# Substitutions in a nanobody against a DUF192 domain-containing protein

A tyrosine on an arginine-rich helix is the landmark of this site on the target, a DUF192 domain-containing protein. Neighbouring loops add a phenylalanine, a histidine and two leucines. All structures and binding effects here are predicted by computation, not measured.

Target: MAQWRNGNGMLTVSDAREGQGPRAPETPEAPAIPLRIAATYRTRSRGLLGQDGIDGALLITPCGSVHTFGMRFTIDVAYVDRKFNVIAVRTMKPGRLGLPRLRARHVIESEAGAMESWGLRPGTRVSIVQEETDRVR

Starting nanobody: EVQLVESGGGLVQAGGSLRLFCAASGFTISGYFMAWLRQAPGKRREWVALIADEEERQYADSVKDRFTISRDNAKNTVSLQMNSLKPEDTAIYFCARLNARAPELWGQGTQVTVSS

Computed backbone of the complex, before any changes:
């Protein structure tokens, strides 16, 4: 079973491409969304605390539920199972406690509205590619 | 075994003060984000205060400037100093250890009742 490390990567949403129909003949891969990866206790627990926004998304793994206490902005939260299927998506204002989801193994967070623009919704599948280095800027 | 046990609750007059304690056993609190939550009758459990690893503290707007969360690593406890108490602060108060973005370990809770 793969071990995740803190670092950066790219997120791709398969249903967004399928839901939009065929693309041009030079079928490009679905757009890659910049992704930060939180895989240690401290980074998973901090999440986006203390930040005013995020470019792209944050993967928190392992993770099965979310709170937004102490957050400075509204986020979209996707709950993702072991096979990287999106189980549920919720918009959460700061100061909220989300319900646990037994099937969730991962959580993806973004600015509110971003997941809709990516076509990330319940029933979609996501793909994650972690960069070889875990340098963080 | 891993446990959290709250204490210090009770009956207090409005305007009064109380200090709650949360004793941890089976793990060292200094390595964790810790929080207090509360649940009033007929209401959902809500956040009260959070203490993060680097002395960062967060408070619900309703308790800001009245409540203080603290950590005592030598005694392995988290505390909540509650001043200027109001009837609206009446609730069962729970201590929690956080894992990732959620409470993972809860105490049984301690009742705080504020009379007018």
């Amino acid at each position: 079973m793969a071990q995740w490390r803190n670092g950066n990567g790219m997120l791709t949403v398969s249903d967004a491409r399928e839901g939009q129909g065929p693309r041009a003949p030079e079928t490009p891969e679905a757009p890659a969304i910049p992704l930060r990866i939180a895989a240690t206790y401290r980074t998973r627990s901090r999440g986006l605390l203390g930040q005013d926004g995020i470019d792209g998304a944050l993967l928190i793994t392992p993770c099965g539920s979310v709170h937004t206490f102490g957050m400075r902005f509204t986020i979209d939260v996707a709950y993702v199972d072991r096979k990287f299927n999106v189980i549920a998506v919720r918009t959460m204002k700061p100061g909220r406690l989300g319900l646990p989801r037994l099937r969730a193994r991962h959580v993806i967070e973004s600015e509110a509205g971003a997941m809709e623009s990516w076509g990330l919704r319940p029933g979609t599948r996501v793909s994650i590619v972690q960069e070889e280095t875990d340098r963080v800027r | 075994e891993v446990q959290l046990v709250e204490s210090g609750g009770g009956l207090v007059q409005a305007g009064g003060s109380l200090r709650l304690f949360c004793a941890a056993s089976g793990f060292t609190i200094s390595g964790y984000f810790m929080a207090w939550l509360r649940q009033a009758p007929g209401k959902r459990r809500e956040w009260v205060a959070l203490i993060a690893d680097e002395e960062e503290r967060q408070y619900a707007d309703s308790v800001k400037d009245r409540f203080t969360i603290s950590r005592d690593n030598a005694k392995n406890t988290v505390s909540l100093q509650m001043n200027s108490l109001k009837p609206e602060d009446t609730a069962i108060y729970f201590c929690a250890r956080l894992n990732a973005r959620a409470p993972e370990l809860w105490g049984q809770g301690t009742q705080v009742t504020v009379s007018s």

Numbering runs sequentially along each chain, not by an antibody scheme. Initially, the binder's CDR1 meets target Tyr41 on the helix, CDR2 forms salt bridges with target Arg42 and Arg46, and CDR3 reaches the loop around target His67. Each variant is built on the current lead and compared with it.

## p.Gln58Phe

The p.Gln58Phe variant is predicted to associate with the target more readily than the starting nanobody. In CDR2, phenylalanine covers the same target residues as glutamine: Leu49, Phe69 and Gly70. A nonpolar ring probably suits this greasy patch better than an amide. The variant becomes the lead.

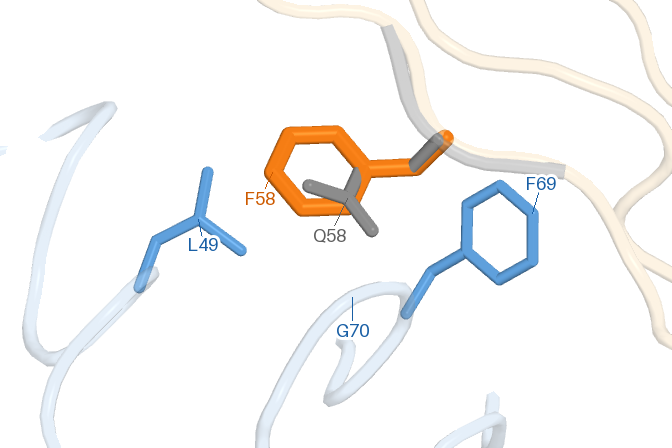
p.Gln58Phe beside target Leu49, Phe69 and Gly70, with the old side chain gray, the new one orange and target residues blue. Dashes in these pictures mark polar contacts in a single prediction; a bond that most other predictions lack is treated as absent in the text.

## p.Phe58Tyr/p.Asn99Asp

With p.Phe58Tyr/p.Asn99Asp, predicted affinity increases. Tyr58 keeps target Leu49 and Gly70 but leaves Phe69. In CDR3, Asp99 turns a hydrogen bond with target Arg44 into a salt bridge, and binder Asp53 gains another with target Arg46. Charge pairing may help, though the two substitutions cannot be credited separately. Both are carried forward.

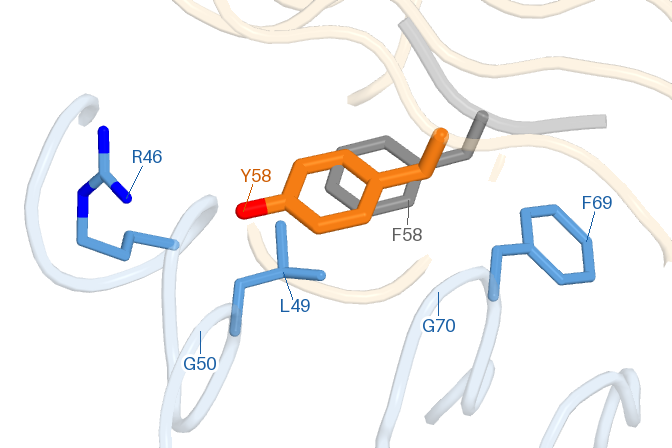
p.Phe58Tyr with target Arg46, Leu49, Phe69 and Gly70.

## p.Phe33Tyr

p.Phe33Tyr seems to hurt binding in the model. This CDR1 residue keeps its backbone hydrogen bond to target Tyr41 and its packing on Ser45 and Arg46, but stops packing against Tyr41. Binder Asp53 also loses its bridge to Arg46. The added hydroxyl may fit poorly against the helix, and Phe33 stays.

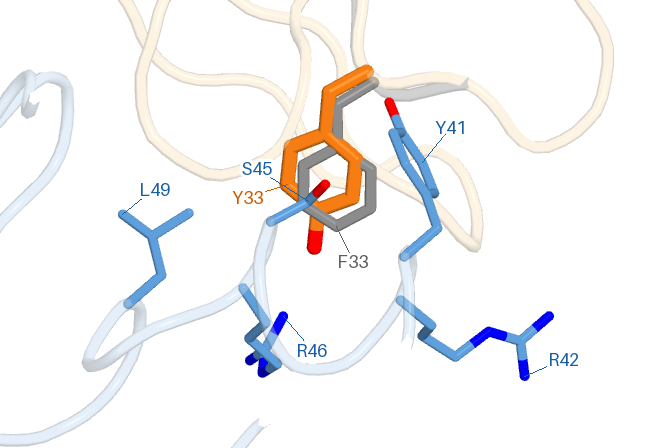
p.Phe33Tyr against target Tyr41, Ser45 and Arg46.

## p.Tyr58Asp

As a result of p.Tyr58Asp, predicted affinity falls sharply. Aspartate retains target Gly70 but not Leu49, and binder Leu50 loses target Phe69. A short, charged side chain is probably costly beside this nonpolar surface. The lead is unchanged.

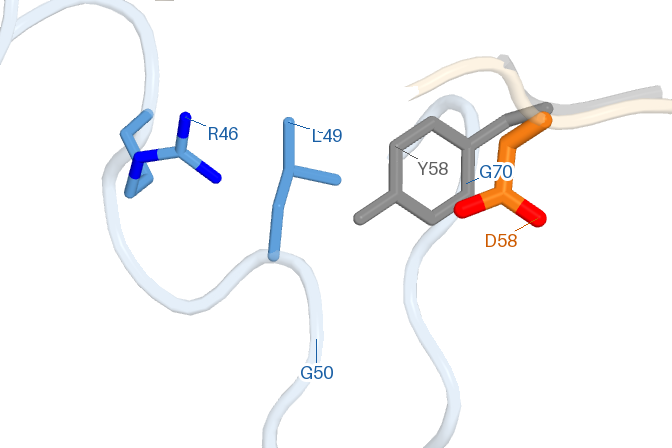
p.Tyr58Asp near target Leu49 and Gly70.

## p.Phe33Asn/p.Arg101Leu

p.Phe33Asn/p.Arg101Leu may render the binder far less potent, according to the prediction. Asn33 hydrogen-bonds to the target helix but lacks the ring's packing. In CDR3, Arg101 had packed on target Ile60, Cys63 and Val66, hydrogen-bonded to the His67 backbone and paired with Glu109. Leucine reaches only target Pro62. Either loss could be responsible, and neither substitution is kept.

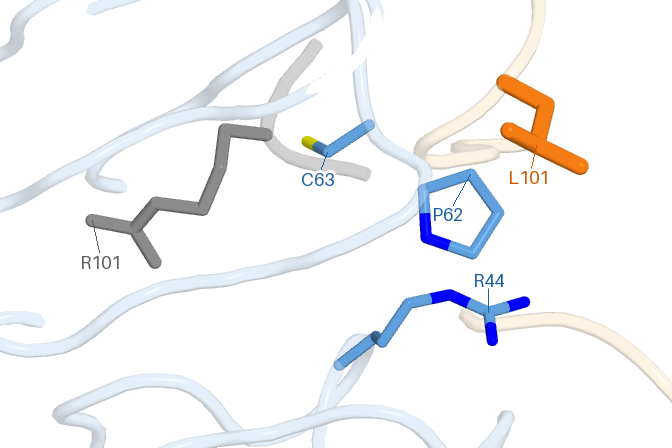
p.Arg101Leu near target Arg44, Pro62 and Cys63, with the old binder laid onto the new pose.

## p.Leu98Asn/p.Arg101Thr

The p.Leu98Asn/p.Arg101Thr variant is expected to associate less readily than the current lead. Asn98 preserves leucine's contacts and adds a hydrogen bond to target His67. Thr101 touches target Cys63 and bonds to the Val66 backbone, but gives up the Glu109 salt bridge. Losing arginine's reach and charge is a plausible cause, though not isolated here. The pair is dropped.

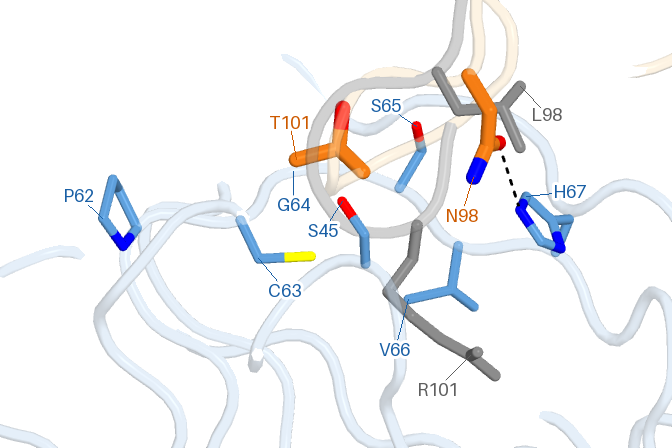
p.Leu98Asn/p.Arg101Thr along target Cys63, Val66 and His67.

## p.Asp99Lys

The computed affinity of the p.Asp99Lys variant decreases. The salt bridge to target Arg44 disappears, and lysine only grazes Tyr41, Arg44 and Ser45. A positive charge is probably unwelcome beside this basic helix, so Asp99 stays.

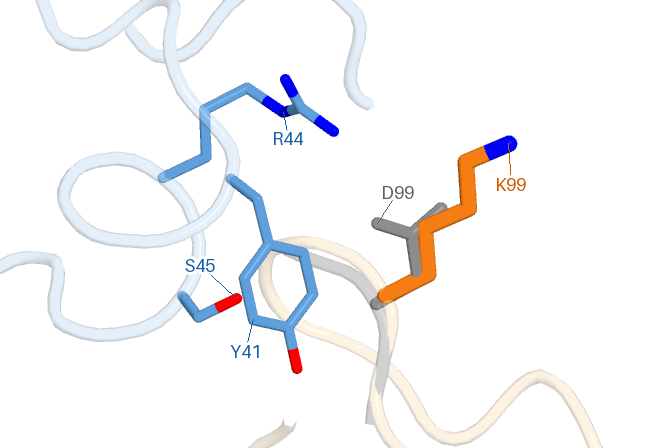
p.Asp99Lys facing target Tyr41, Arg44 and Ser45.

## p.Leu98Tyr

p.Leu98Tyr appears to weaken modelled binding. Like leucine, tyrosine makes a backbone hydrogen bond to target Tyr41 and rests on His67, while binder Leu50 loses target Phe69. The larger ring may disturb nearby packing, but the contacts explain little. Leu98 remains.

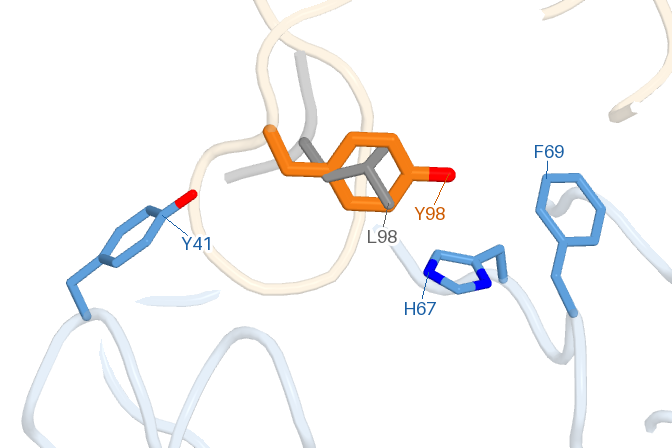
p.Leu98Tyr among target Tyr41, His67 and Phe69.

## p.Tyr58Ala

Following p.Tyr58Ala, predicted affinity drops steeply. Alanine touches target Phe69 instead of Leu49 and Gly70, and the contacts of binder framework residues Leu37 and Trp47 rearrange. A lone methyl group probably covers too little of the patch. Tyr58 is retained.

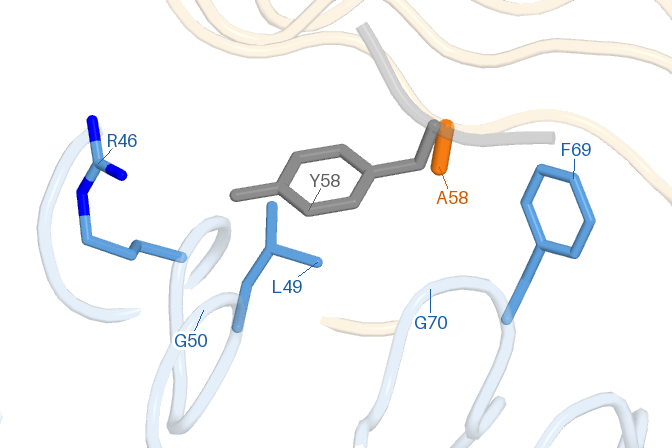
p.Tyr58Ala with target Leu49, Phe69 and Gly70.

## p.Glu104Pro

p.Glu104Pro is predicted to make the binder more potent. This CDR3 glutamate had no steady target contact, whereas proline packs on target Leu97. The pose shifts: binder Leu98 gains target Phe69, and binder Ala100 trades its hydrogen bond with target Ser45 for one with the Gly64 backbone. Nonpolar contact and a stiffer loop may outweigh the accompanying loss of the salt bridge between Asp99 and target Arg44. This is the new lead.

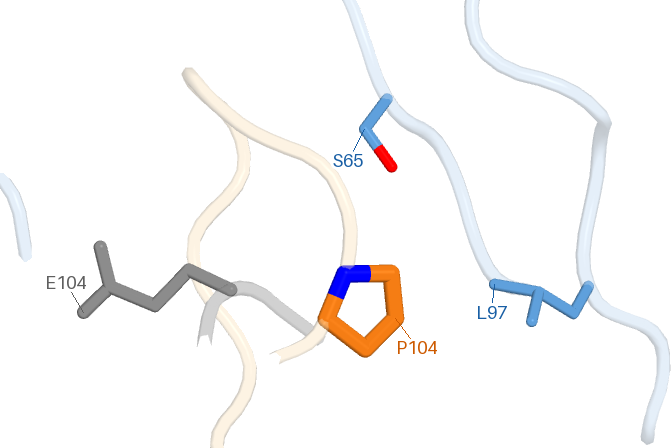
p.Glu104Pro with target Ser65 and Leu97.

## p.Ala100Pro/p.Ala102Tyr

In the model, the p.Ala100Pro/p.Ala102Tyr variant associates more readily than the current lead. Binder Pro100 packs on target Tyr41 and Arg44 rather than Cys63, keeping the backbone hydrogen bonds to Gly64 and Ser65. Tyr102 simply preserves alanine's backbone bond to target Ser65. The contacts point toward the proline, without isolating its effect. Both are carried forward.

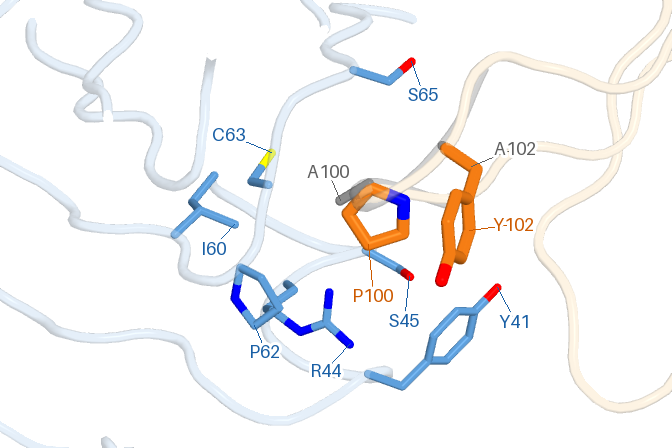
p.Ala100Pro/p.Ala102Tyr near target Tyr41, Arg44, Cys63 and Ser65.

## p.Pro100Ile

Predicted affinity decreases for the p.Pro100Ile variant. Isoleucine keeps proline's contacts and adds target Ser45, yet binder Tyr32 and Asp53 lose their packing on target Tyr41 and Arg42, respectively. Proline's compact, constrained ring may matter more than extra bulk, and it stays.

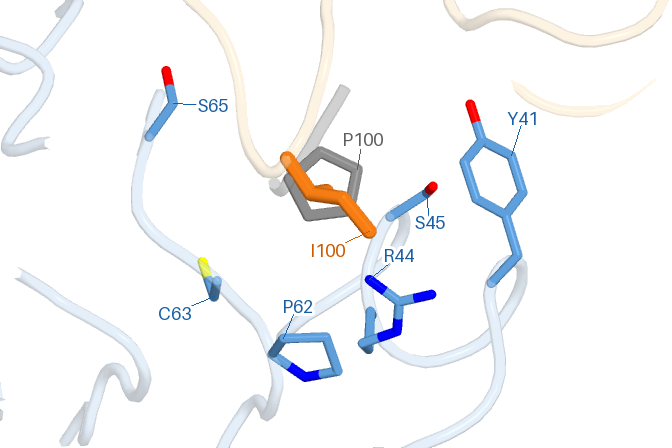
p.Pro100Ile beside target Tyr41, Arg44, Ser45 and Ser65.

## p.Gly31Glu

p.Gly31Glu seems not to matter for predicted binding. Both glycine and glutamate merely brush target Tyr41 from CDR1, and the new carboxylate finds no arginine partner. The lead keeps Gly31.

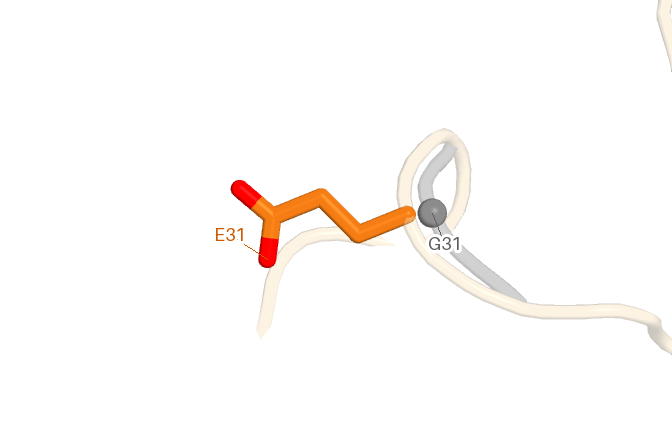
p.Gly31Glu, with no target residue close enough to be drawn.

## p.Pro100Ala/p.Pro104Thr

As a result of p.Pro100Ala/p.Pro104Thr, computed affinity falls heavily. Ala100 loses target Tyr41 and the backbone bonds to Gly64 and Ser65, bonding to Ser45 instead. Thr104 lets go of target Leu97, and binder Ala35, Leu50 and Leu98 all leave target Phe69. The prolines plausibly hold CDR3 in a shape that seats the wider interface, though their shares are unresolved. Both are retained.

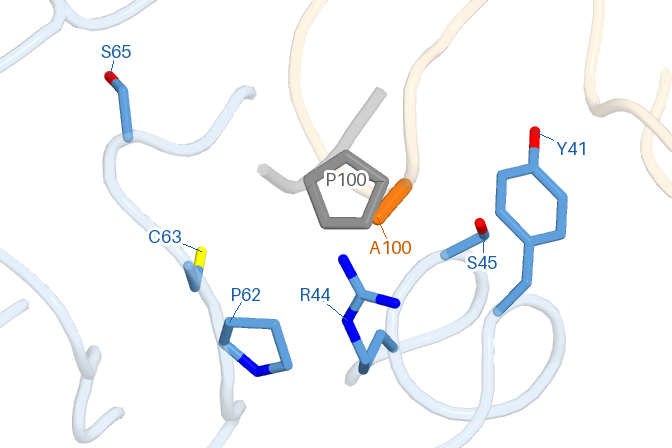
p.Pro100Ala near target Tyr41, Arg44, Ser45 and Ser65.

## p.Tyr58Val

p.Tyr58Val is expected to leave the binder about equally potent. Valine keeps target Gly70 and loses Leu49, so neither that contact nor an aromatic ring appears essential in this lead. Its branched, nonpolar side chain may supply cover that alanine and aspartate could not, although those were tried in an earlier lead. Tyr58 stays.

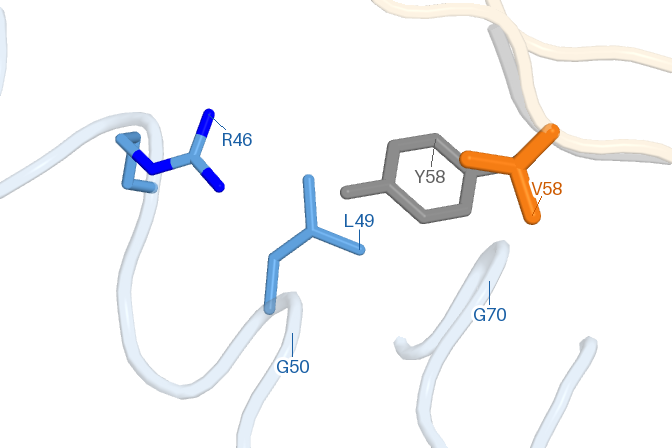
p.Tyr58Val near target Leu49 and Gly70.

## The final design

The best design carries p.Gln58Tyr/p.Asn99Asp/p.Ala100Pro/p.Ala102Tyr/p.Glu104Pro. It is predicted to bind far better than the starting nanobody, with a confidently modelled interface.

Final sequence: EVQLVESGGGLVQAGGSLRLFCAASGFTISGYFMAWLRQAPGKRREWVALIADEEERYYADSVKDRFTISRDNAKNTVSLQMNSLKPEDTAIYFCARLDPRYPPLWGQGTQVTVSS

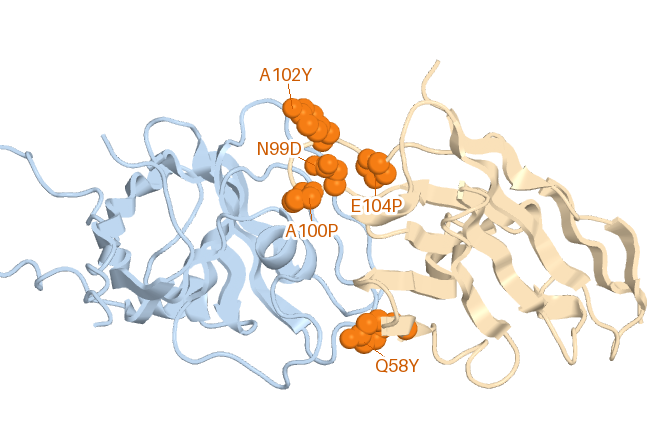
The whole final complex, with the target pale blue, the binder pale orange and side chains that differ from the start as orange spheres.

## What this target wants

The predictions favor nonpolar cover around target Phe69, supplied by binder Ala35, Leu37, Trp47, Leu50 and Leu98. Beside target Leu49 and Gly70, binder position 58 suits an uncharged side chain with some hydrophobic bulk, whether aromatic or valine.

Along the target helix, the modelled interface rests on the binder's aromatic Tyr32 and Phe33, while its acidic Asp53 and Glu56 pair with target Arg42 and Arg46. In CDR3, the predictions favor proline at 100, against target Tyr41 and Arg44, and at 104, against target Leu97, with backbone hydrogen bonds to target Gly64 and Ser65. Binder Arg101 is worth keeping provisionally: it was only replaced alongside other substitutions, and in the final pose it packs only on target Pro62.

The binder substitutions that the predictions disfavor are aspartate or alanine at 58, tyrosine at 33 or 98, lysine at 99, isoleucine at 100, and removal of both prolines together.